Client: The target is ribonuclease VapC from Nitrosomonadales: MLLIDTDIIIDAGRGDVQAKEFLGQVAAQHILAISTITRLELLAGCRNLREWNLTQIAVRQFTELELTTEISRIAVTLFEHYRLSHGIALADGLIAATALSNGIPLVSKNQRHFRFIENLNLLPYPPTP

The starting minibinder is: MEEKEKIIKKIEEAIEKIEKLYKEMIEDLKELLKEGADKEYIIEVIELIDEIFNRRIKRLKRLIEELKA

A model of the two together, with the target as the first chain:
Amino acid sequence: MLLIDTDIIIDAGRGDVQAKEFLGQVAAQHILAISTITRLELLAGCRNLREWNLTQIAVRQFTELELTTEISRIAVTLFEHYRLSHGIALADGLIAATALSNGIPLVSKNQRHFRFIENLNLLPYPPTP
Amino acid sequence: MEEKEKIIKKIEEAIEKIEKLYKEMIEDLKELLKEGADKEYIIEVIELIDEIFNRRIKRLKRLIEELKA
Repeated sequence: MLLIDTDIIIDAGRGDVQAKEFLGQVAAQHILAISTITRLELLAGCRNLREWNLTQIAVRQFTELELTTEISRIAVTLFEHYRLSHGIALADGLIAATALSNGIPLVSKNQRHFRFIENLNLLPYPPTP
Repeated sequence: MEEKEKIIKKIEEAIEKIEKLYKEMIEDLKELLKEGADKEYIIEVIELIDEIFNRRIKRLKRLIEELKA
């Protein structure tokens, strides 16, 4: 199982060839997952009902990992460690906590947002040649 | 009971679930096209869904072939 960050999904939905090829490649080898936070971020970016309905259809191809009590506790711990030192954002902390709680790798375009998090299995993006 | 046969059946069940979800998503997207939604954006989303679906199905069928070999 592989947790996909919001930014890769946005790029793929806009027709970015690299993002679409990446998702296709990893879909062959992994169950693709998203956090509930990712669904909410995608929906928050919708400007009208058409984009809303399209987003809700498109996210059905991913397994959604809901927020749990454990994820909440891990997210607080990540903030205690990294908020002042690295400026970890709320959404990033919850997404990283989801990956940590489920023991799965995370992939994100924004490597600098996650690479400082200890024990997080952050996969490279773009993929290493 | 053979362990390979149990694994093949689970992969076949996964393929059926993926195909069902794919058909449902495509049907819902076709309804959005009829409503005069942004056709170019909907087509790009269809292409993404199709890429992921085809890659998943191809790999799972290949795994069945490898297990039967």

Consultant: All structures and binding effects here are computed estimates that would need confirming by experiment.

Client: Binder I49, in helix 2, only grazes target Q61. What happens to binding if we go with I49V?

Consultant: Nothing really; predicted binding is roughly unchanged, so we keep the starting design. Valine grazes Q61 too, and binder D38 gains a salt bridge to target R50. The lost carbon probably contributes little.

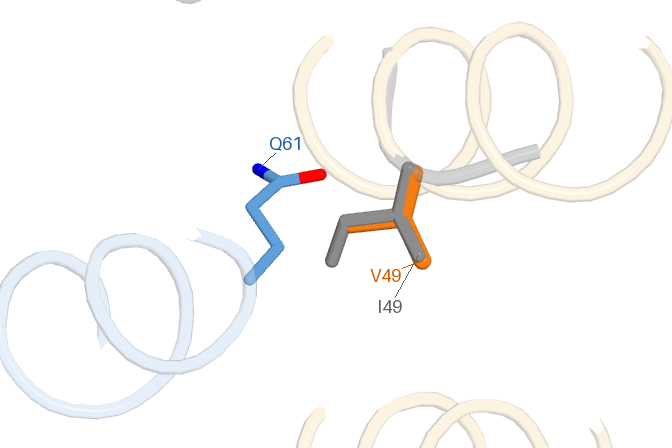
I49V beside target Q61, with the old side chain gray, the new one orange and target residues blue. Only one of the repeated predictions is pictured each time, with dashes for its possible hydrogen bonds; the description keeps to bonds found in a majority of the models.

Client: The next candidate combines L29F, L32V, I49V and R56M. In helix 1, L29 rests on target I57, and L32 on N53, L54 and I57; in helix 2, I49 grazes Q61 and R56 lies against A27. Is binding gained or reduced?

Consultant: Reduced, by prediction, and no reliable pose emerges. I49V is harmless alone, so suspicion falls on the other replacements, which can't be separated.

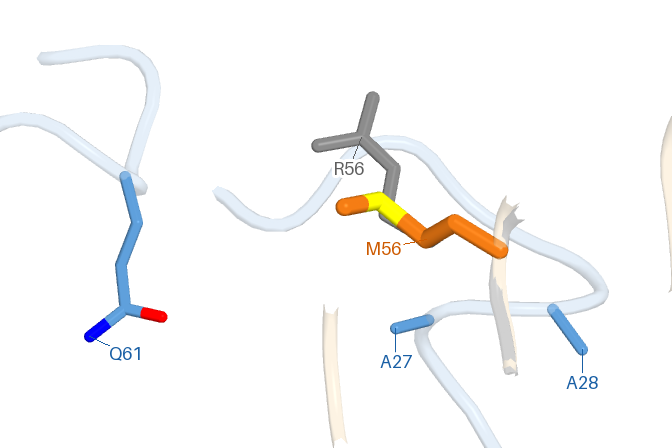
R56M laid onto the earlier design's pose, with target A27, A28 and Q61.

Client: Binder I52, in helix 2, packs against target L23 and A27. Is the I52M variant a weaker or stronger partner?

Consultant: Weaker, the predictions suggest, with no dependable placement. Methionine is also hydrophobic, but longer and more flexible, so it may fit this patch less snugly.

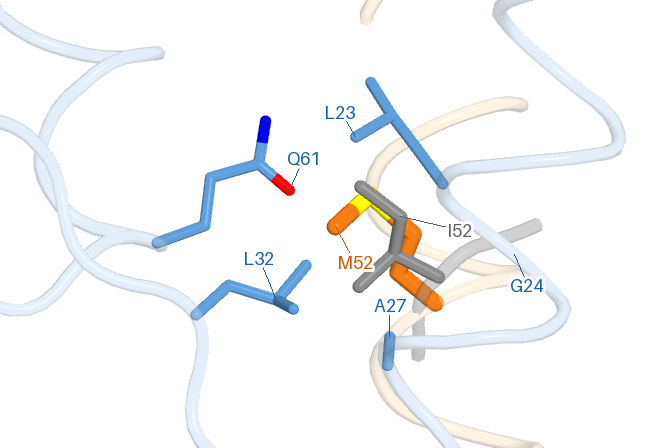
I52M with target L23, G24, A27, L32 and Q61.

Client: Binder M25, in helix 1, touches target I57, R60 and Q61. In helix 2, E44 meets G15, E51 brushes K20, E21 and G24, and R59 meets A28. Is binding worse or better with M25F, E44Q, E51A and R59E?

Consultant: Predicted to be far worse, leaving the pose uncertain. A rigid ring at 25 might crowd the target, but the charge changes could also be responsible.

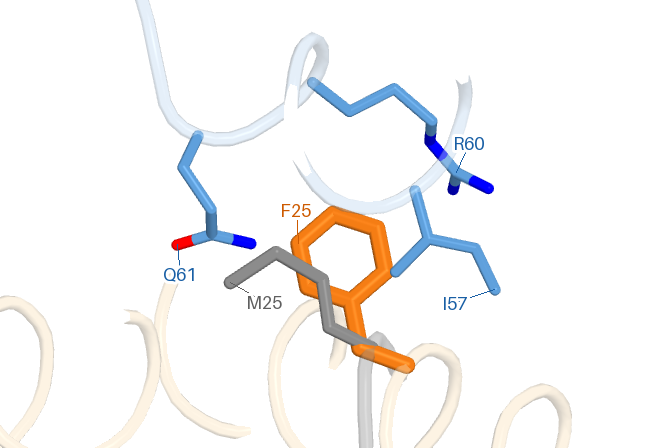
M25F with target I57, R60 and Q61.

Client: What happens if we go with E44H alone, replacing the glutamate against target G15?

Consultant: Predicted binding improves, making this the best design so far. Histidine contacts both R14 and G15 in the target, and binder E51 settles against K20. The flat ring plausibly covers this stretch better than glutamate.

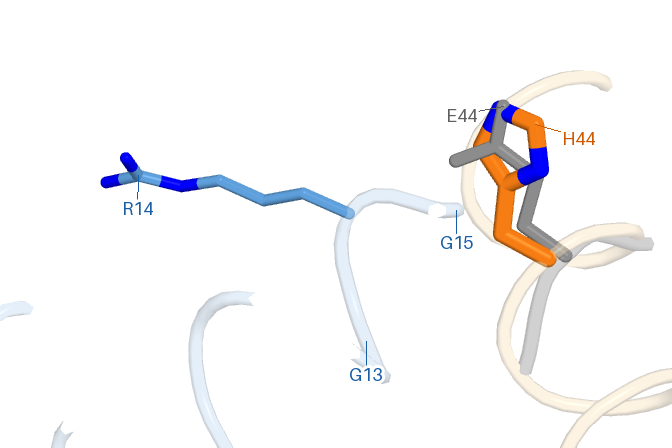
E44H with target G13, R14 and G15.

Client: Building on that, is binding gained or reduced with L32A, which shortens the binder leucine against target N53, L54 and I57?

Consultant: Reduced, in the model. Alanine only skims L54, while binder V45 loses its contact with L54 and E51 its contact with K20. Leucine's bulk probably fills this hydrophobic patch and steadies the surrounding interface.

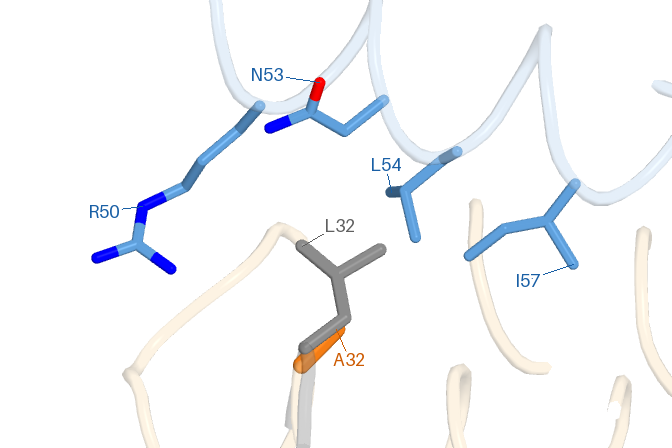
L32A with target R50, N53, L54 and I57.

Client: Is M25R, replacing the methionine against target I57, R60 and Q61, a weaker or stronger partner?

Consultant: Much weaker, it appears from the predictions, and no convincing pose forms. A long, positive side chain may be unwelcome between hydrophobic I57 and positive R60.

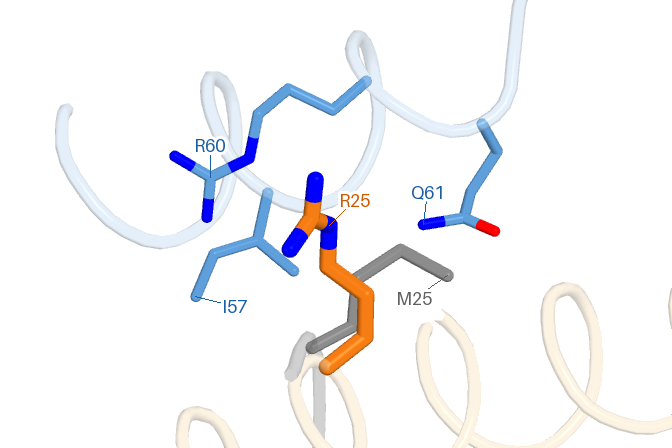
M25R with target I57, R60 and Q61.

Client: Is binding worse or better with M25S, at that same methionine?

Consultant: Better, as computed, so S25 joins H44 in the best design so far. Serine hydrogen-bonds to target Q61, which binder L21 and I49 now also pack against, and E35 gains a backbone hydrogen bond with target R50. Binder I42 loses its packing on L54, and I52 on L23. A small polar residue may let the helices reseat around Q61.

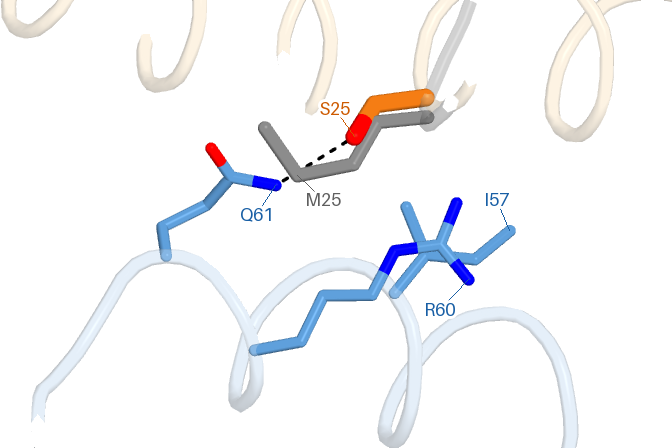
M25S with target I57, R60 and Q61.

Client: In helix 1, E24 now just brushes target R60, and L29 rests on I57. What happens if we go with E24R and L29N?

Consultant: Predicted binding gets much weaker, without a trustworthy pose. Arginine could repel R60, and polar asparagine could be a poor cover for I57; either might explain it.

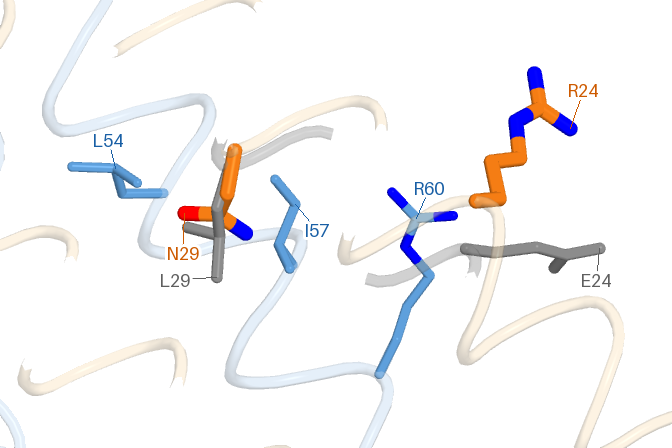
L29N and E24R with target L54, I57 and R60.

Client: Binder S25 hydrogen-bonds to target Q61, while R56 touches A27 and bonds to Q61's backbone. Is binding gained or reduced with S25W and R56V?

Consultant: Sharply reduced, the model says, and the binder adopts a different pose. W25 meets target I37, L67 and L94 and hydrogen-bonds to S72, while V56 meets L40, L43 and A44. Removing both bonds to Q61 while adding a bulky ring probably makes the original site unattractive.

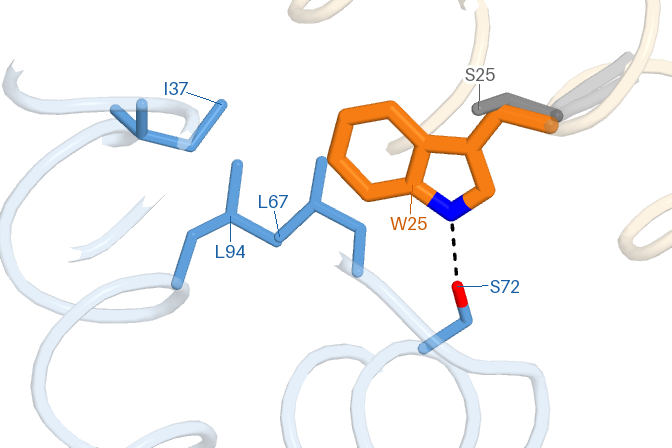
S25W with the old binder laid onto the new pose, beside target I37, L67, S72 and L94.

Client: Take L21D, L32V, Y41N and I52V. In helix 1, L21 touches target R60 and Q61, and L32 touches N53 and L54. In helix 2, Y41 skims G13, R14 and L54, and I52 meets A27 and the target's own L32. Is this a weaker or stronger partner?

Consultant: Far weaker, by prediction, with no clear pose. Every replacement removes nonpolar bulk, so lost packing is a plausible shared cause.

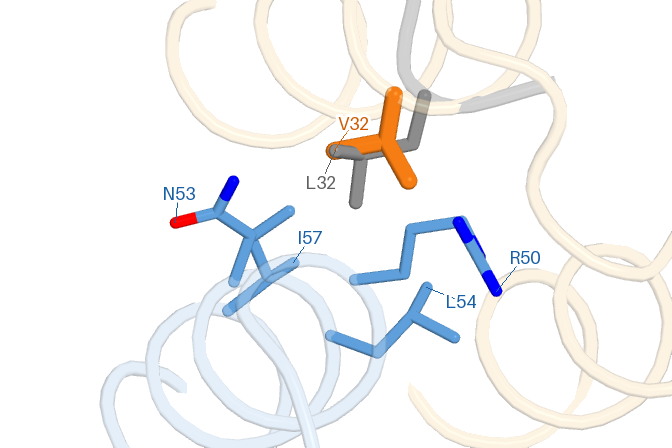
Binder L32V with target R50, N53, L54 and I57.

Client: Binder E35, at the end of helix 1, has that backbone hydrogen bond with target R50, and I42 in helix 2 hardly reaches L54. Is binding worse or better with E35D and I42V?

Consultant: Predicted to be better, and both carry forward. Each shorter residue keeps its predecessor's contact, while binder V45 gains packing against target A58. A subtle reseating may help, though these contacts don't reveal which replacement matters.

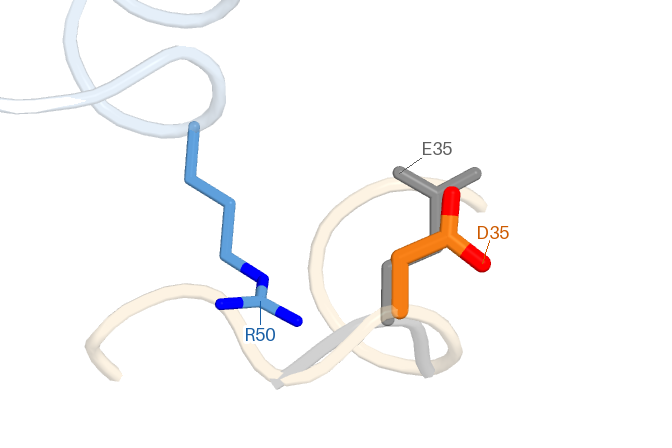
E35D with target R50.

Client: Binder E24 grazes target R60; Y41 now skims G13, R47, E51 and L54; R55 rests on G24 and A28; and R62 has no lasting contact. What happens if we go with E24D, Y41R, R55Q and R62E?

Consultant: Computed binding improves, and all four enter the best design so far. R41 packs against target L54, presumably through its hydrocarbon stem, but sits near the like charge of R14. D24 still grazes R60, Q55 keeps only G24, and E62 stays out of contact. These mixed changes don't clearly explain the gain.

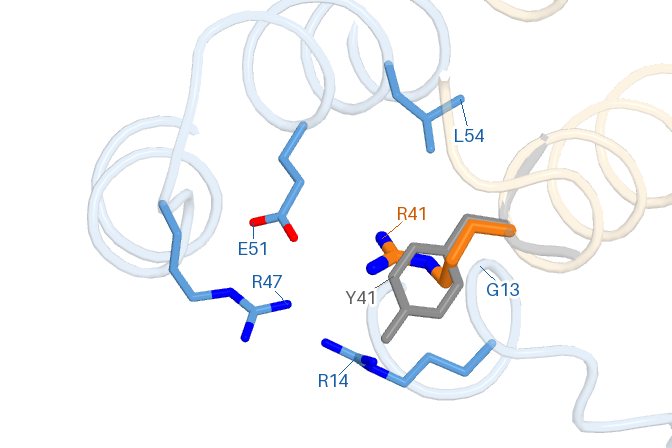
Y41R with target G13, R14, R47, E51 and L54.

Client: Is binding gained or reduced with L21A, L32V, R41K and R56I? Binder L21 packs on target R60 and Q61, L32 on N53, L54 and I57, and R41 on L54 near R14; R56 touches A27 and bonds to Q61's backbone.

Consultant: Greatly reduced, in the predictions. A21 loses steady contact, V32 keeps only N53, and I56 keeps A27 without the hydrogen bond. K41 forms a salt bridge with target E51 but approaches positive R47. Binder V42 gains L54, yet D35 and A37 let go of R50, and L48 of K20. The accumulated losses likely outweigh the new contacts.

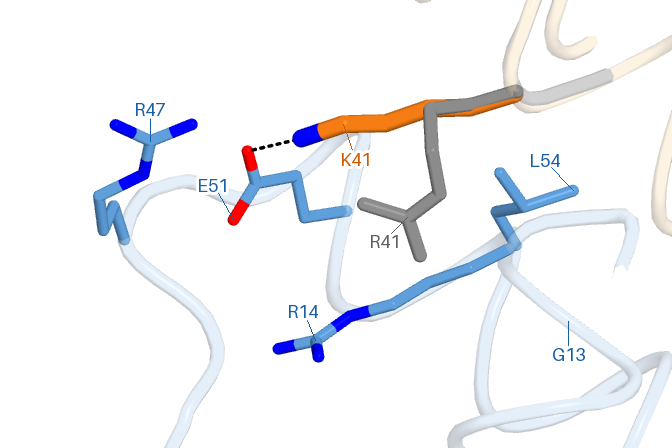
R41K with target G13, R14, R47, E51 and L54.

Client: In helix 2, E40 has no regular target contact, and I49 now packs against Q61. Is the variant with E40K and I49V a weaker or stronger partner?

Consultant: Apparently neither, going by the predictions, so we adopt neither replacement. K40 stays clear, V49 still meets Q61, and binder D35 gains a salt bridge with target R50. Valine again seems sufficient at 49.

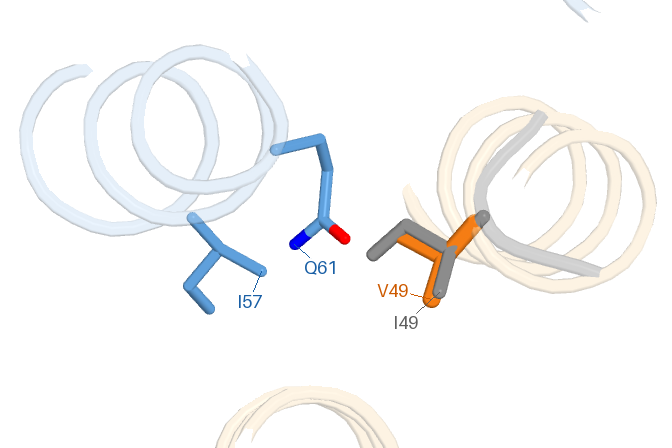
I49V with target I57 and Q61.

Client: Binder I7, in helix 1, makes no steady target contact. Is binding worse or better with I7K?

Consultant: Neither; predicted binding is about the same, and I7 stays. Lysine makes no steady contact either, probably because this position lies away from the interface.

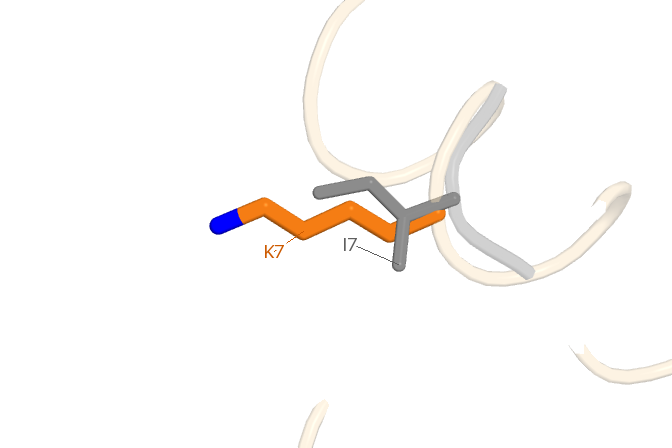
I7K, with no target residue close enough to be drawn.

Client: Which design is best overall?

Consultant: The one carrying E24D, M25S, E35D, Y41R, I42V, E44H, R55Q and R62E. It has a confidently modelled interface and is predicted to bind far better than the start.

Its sequence is: MEEKEKIIKKIEEAIEKIEKLYKDSIEDLKELLKDGADKERVIHVIELIDEIFNQRIKRLKELIEELKA

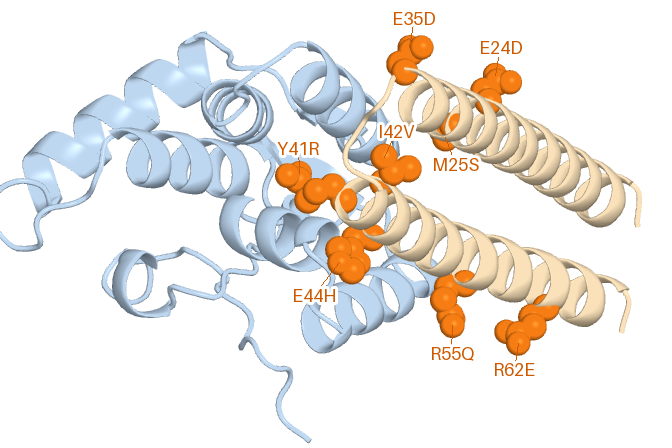
The whole final complex, with the target pale blue, the binder pale orange and side chains that differ from the start as orange spheres.

Client: What does this target want from a binder?

Consultant: The predictions favor hydrophobic side chains at binder L29, L32 and V45, covering target L54, I57 and A58, with L48 against A12, K20 and L23, and I52 against target L32. Around target Q61, they favor a small hydrogen-bonding serine at 25, supported by packing from L21 and isoleucine or valine at 49, plus R56 bonding to the target backbone.

Histidine at 44 suits target R14 and G15. The favored design also pairs acidic D28 and E47 with target R60 and K20, and holds R50 through D35 and A37, although extra salt bridges don't reliably help.

The predictions argue against alanine at 32, arginine at 25 and methionine at 52. Aromatic rings at 25, valine at 32, and replacing L21, L29 or R56 also look risky, though that evidence comes only from combined replacements.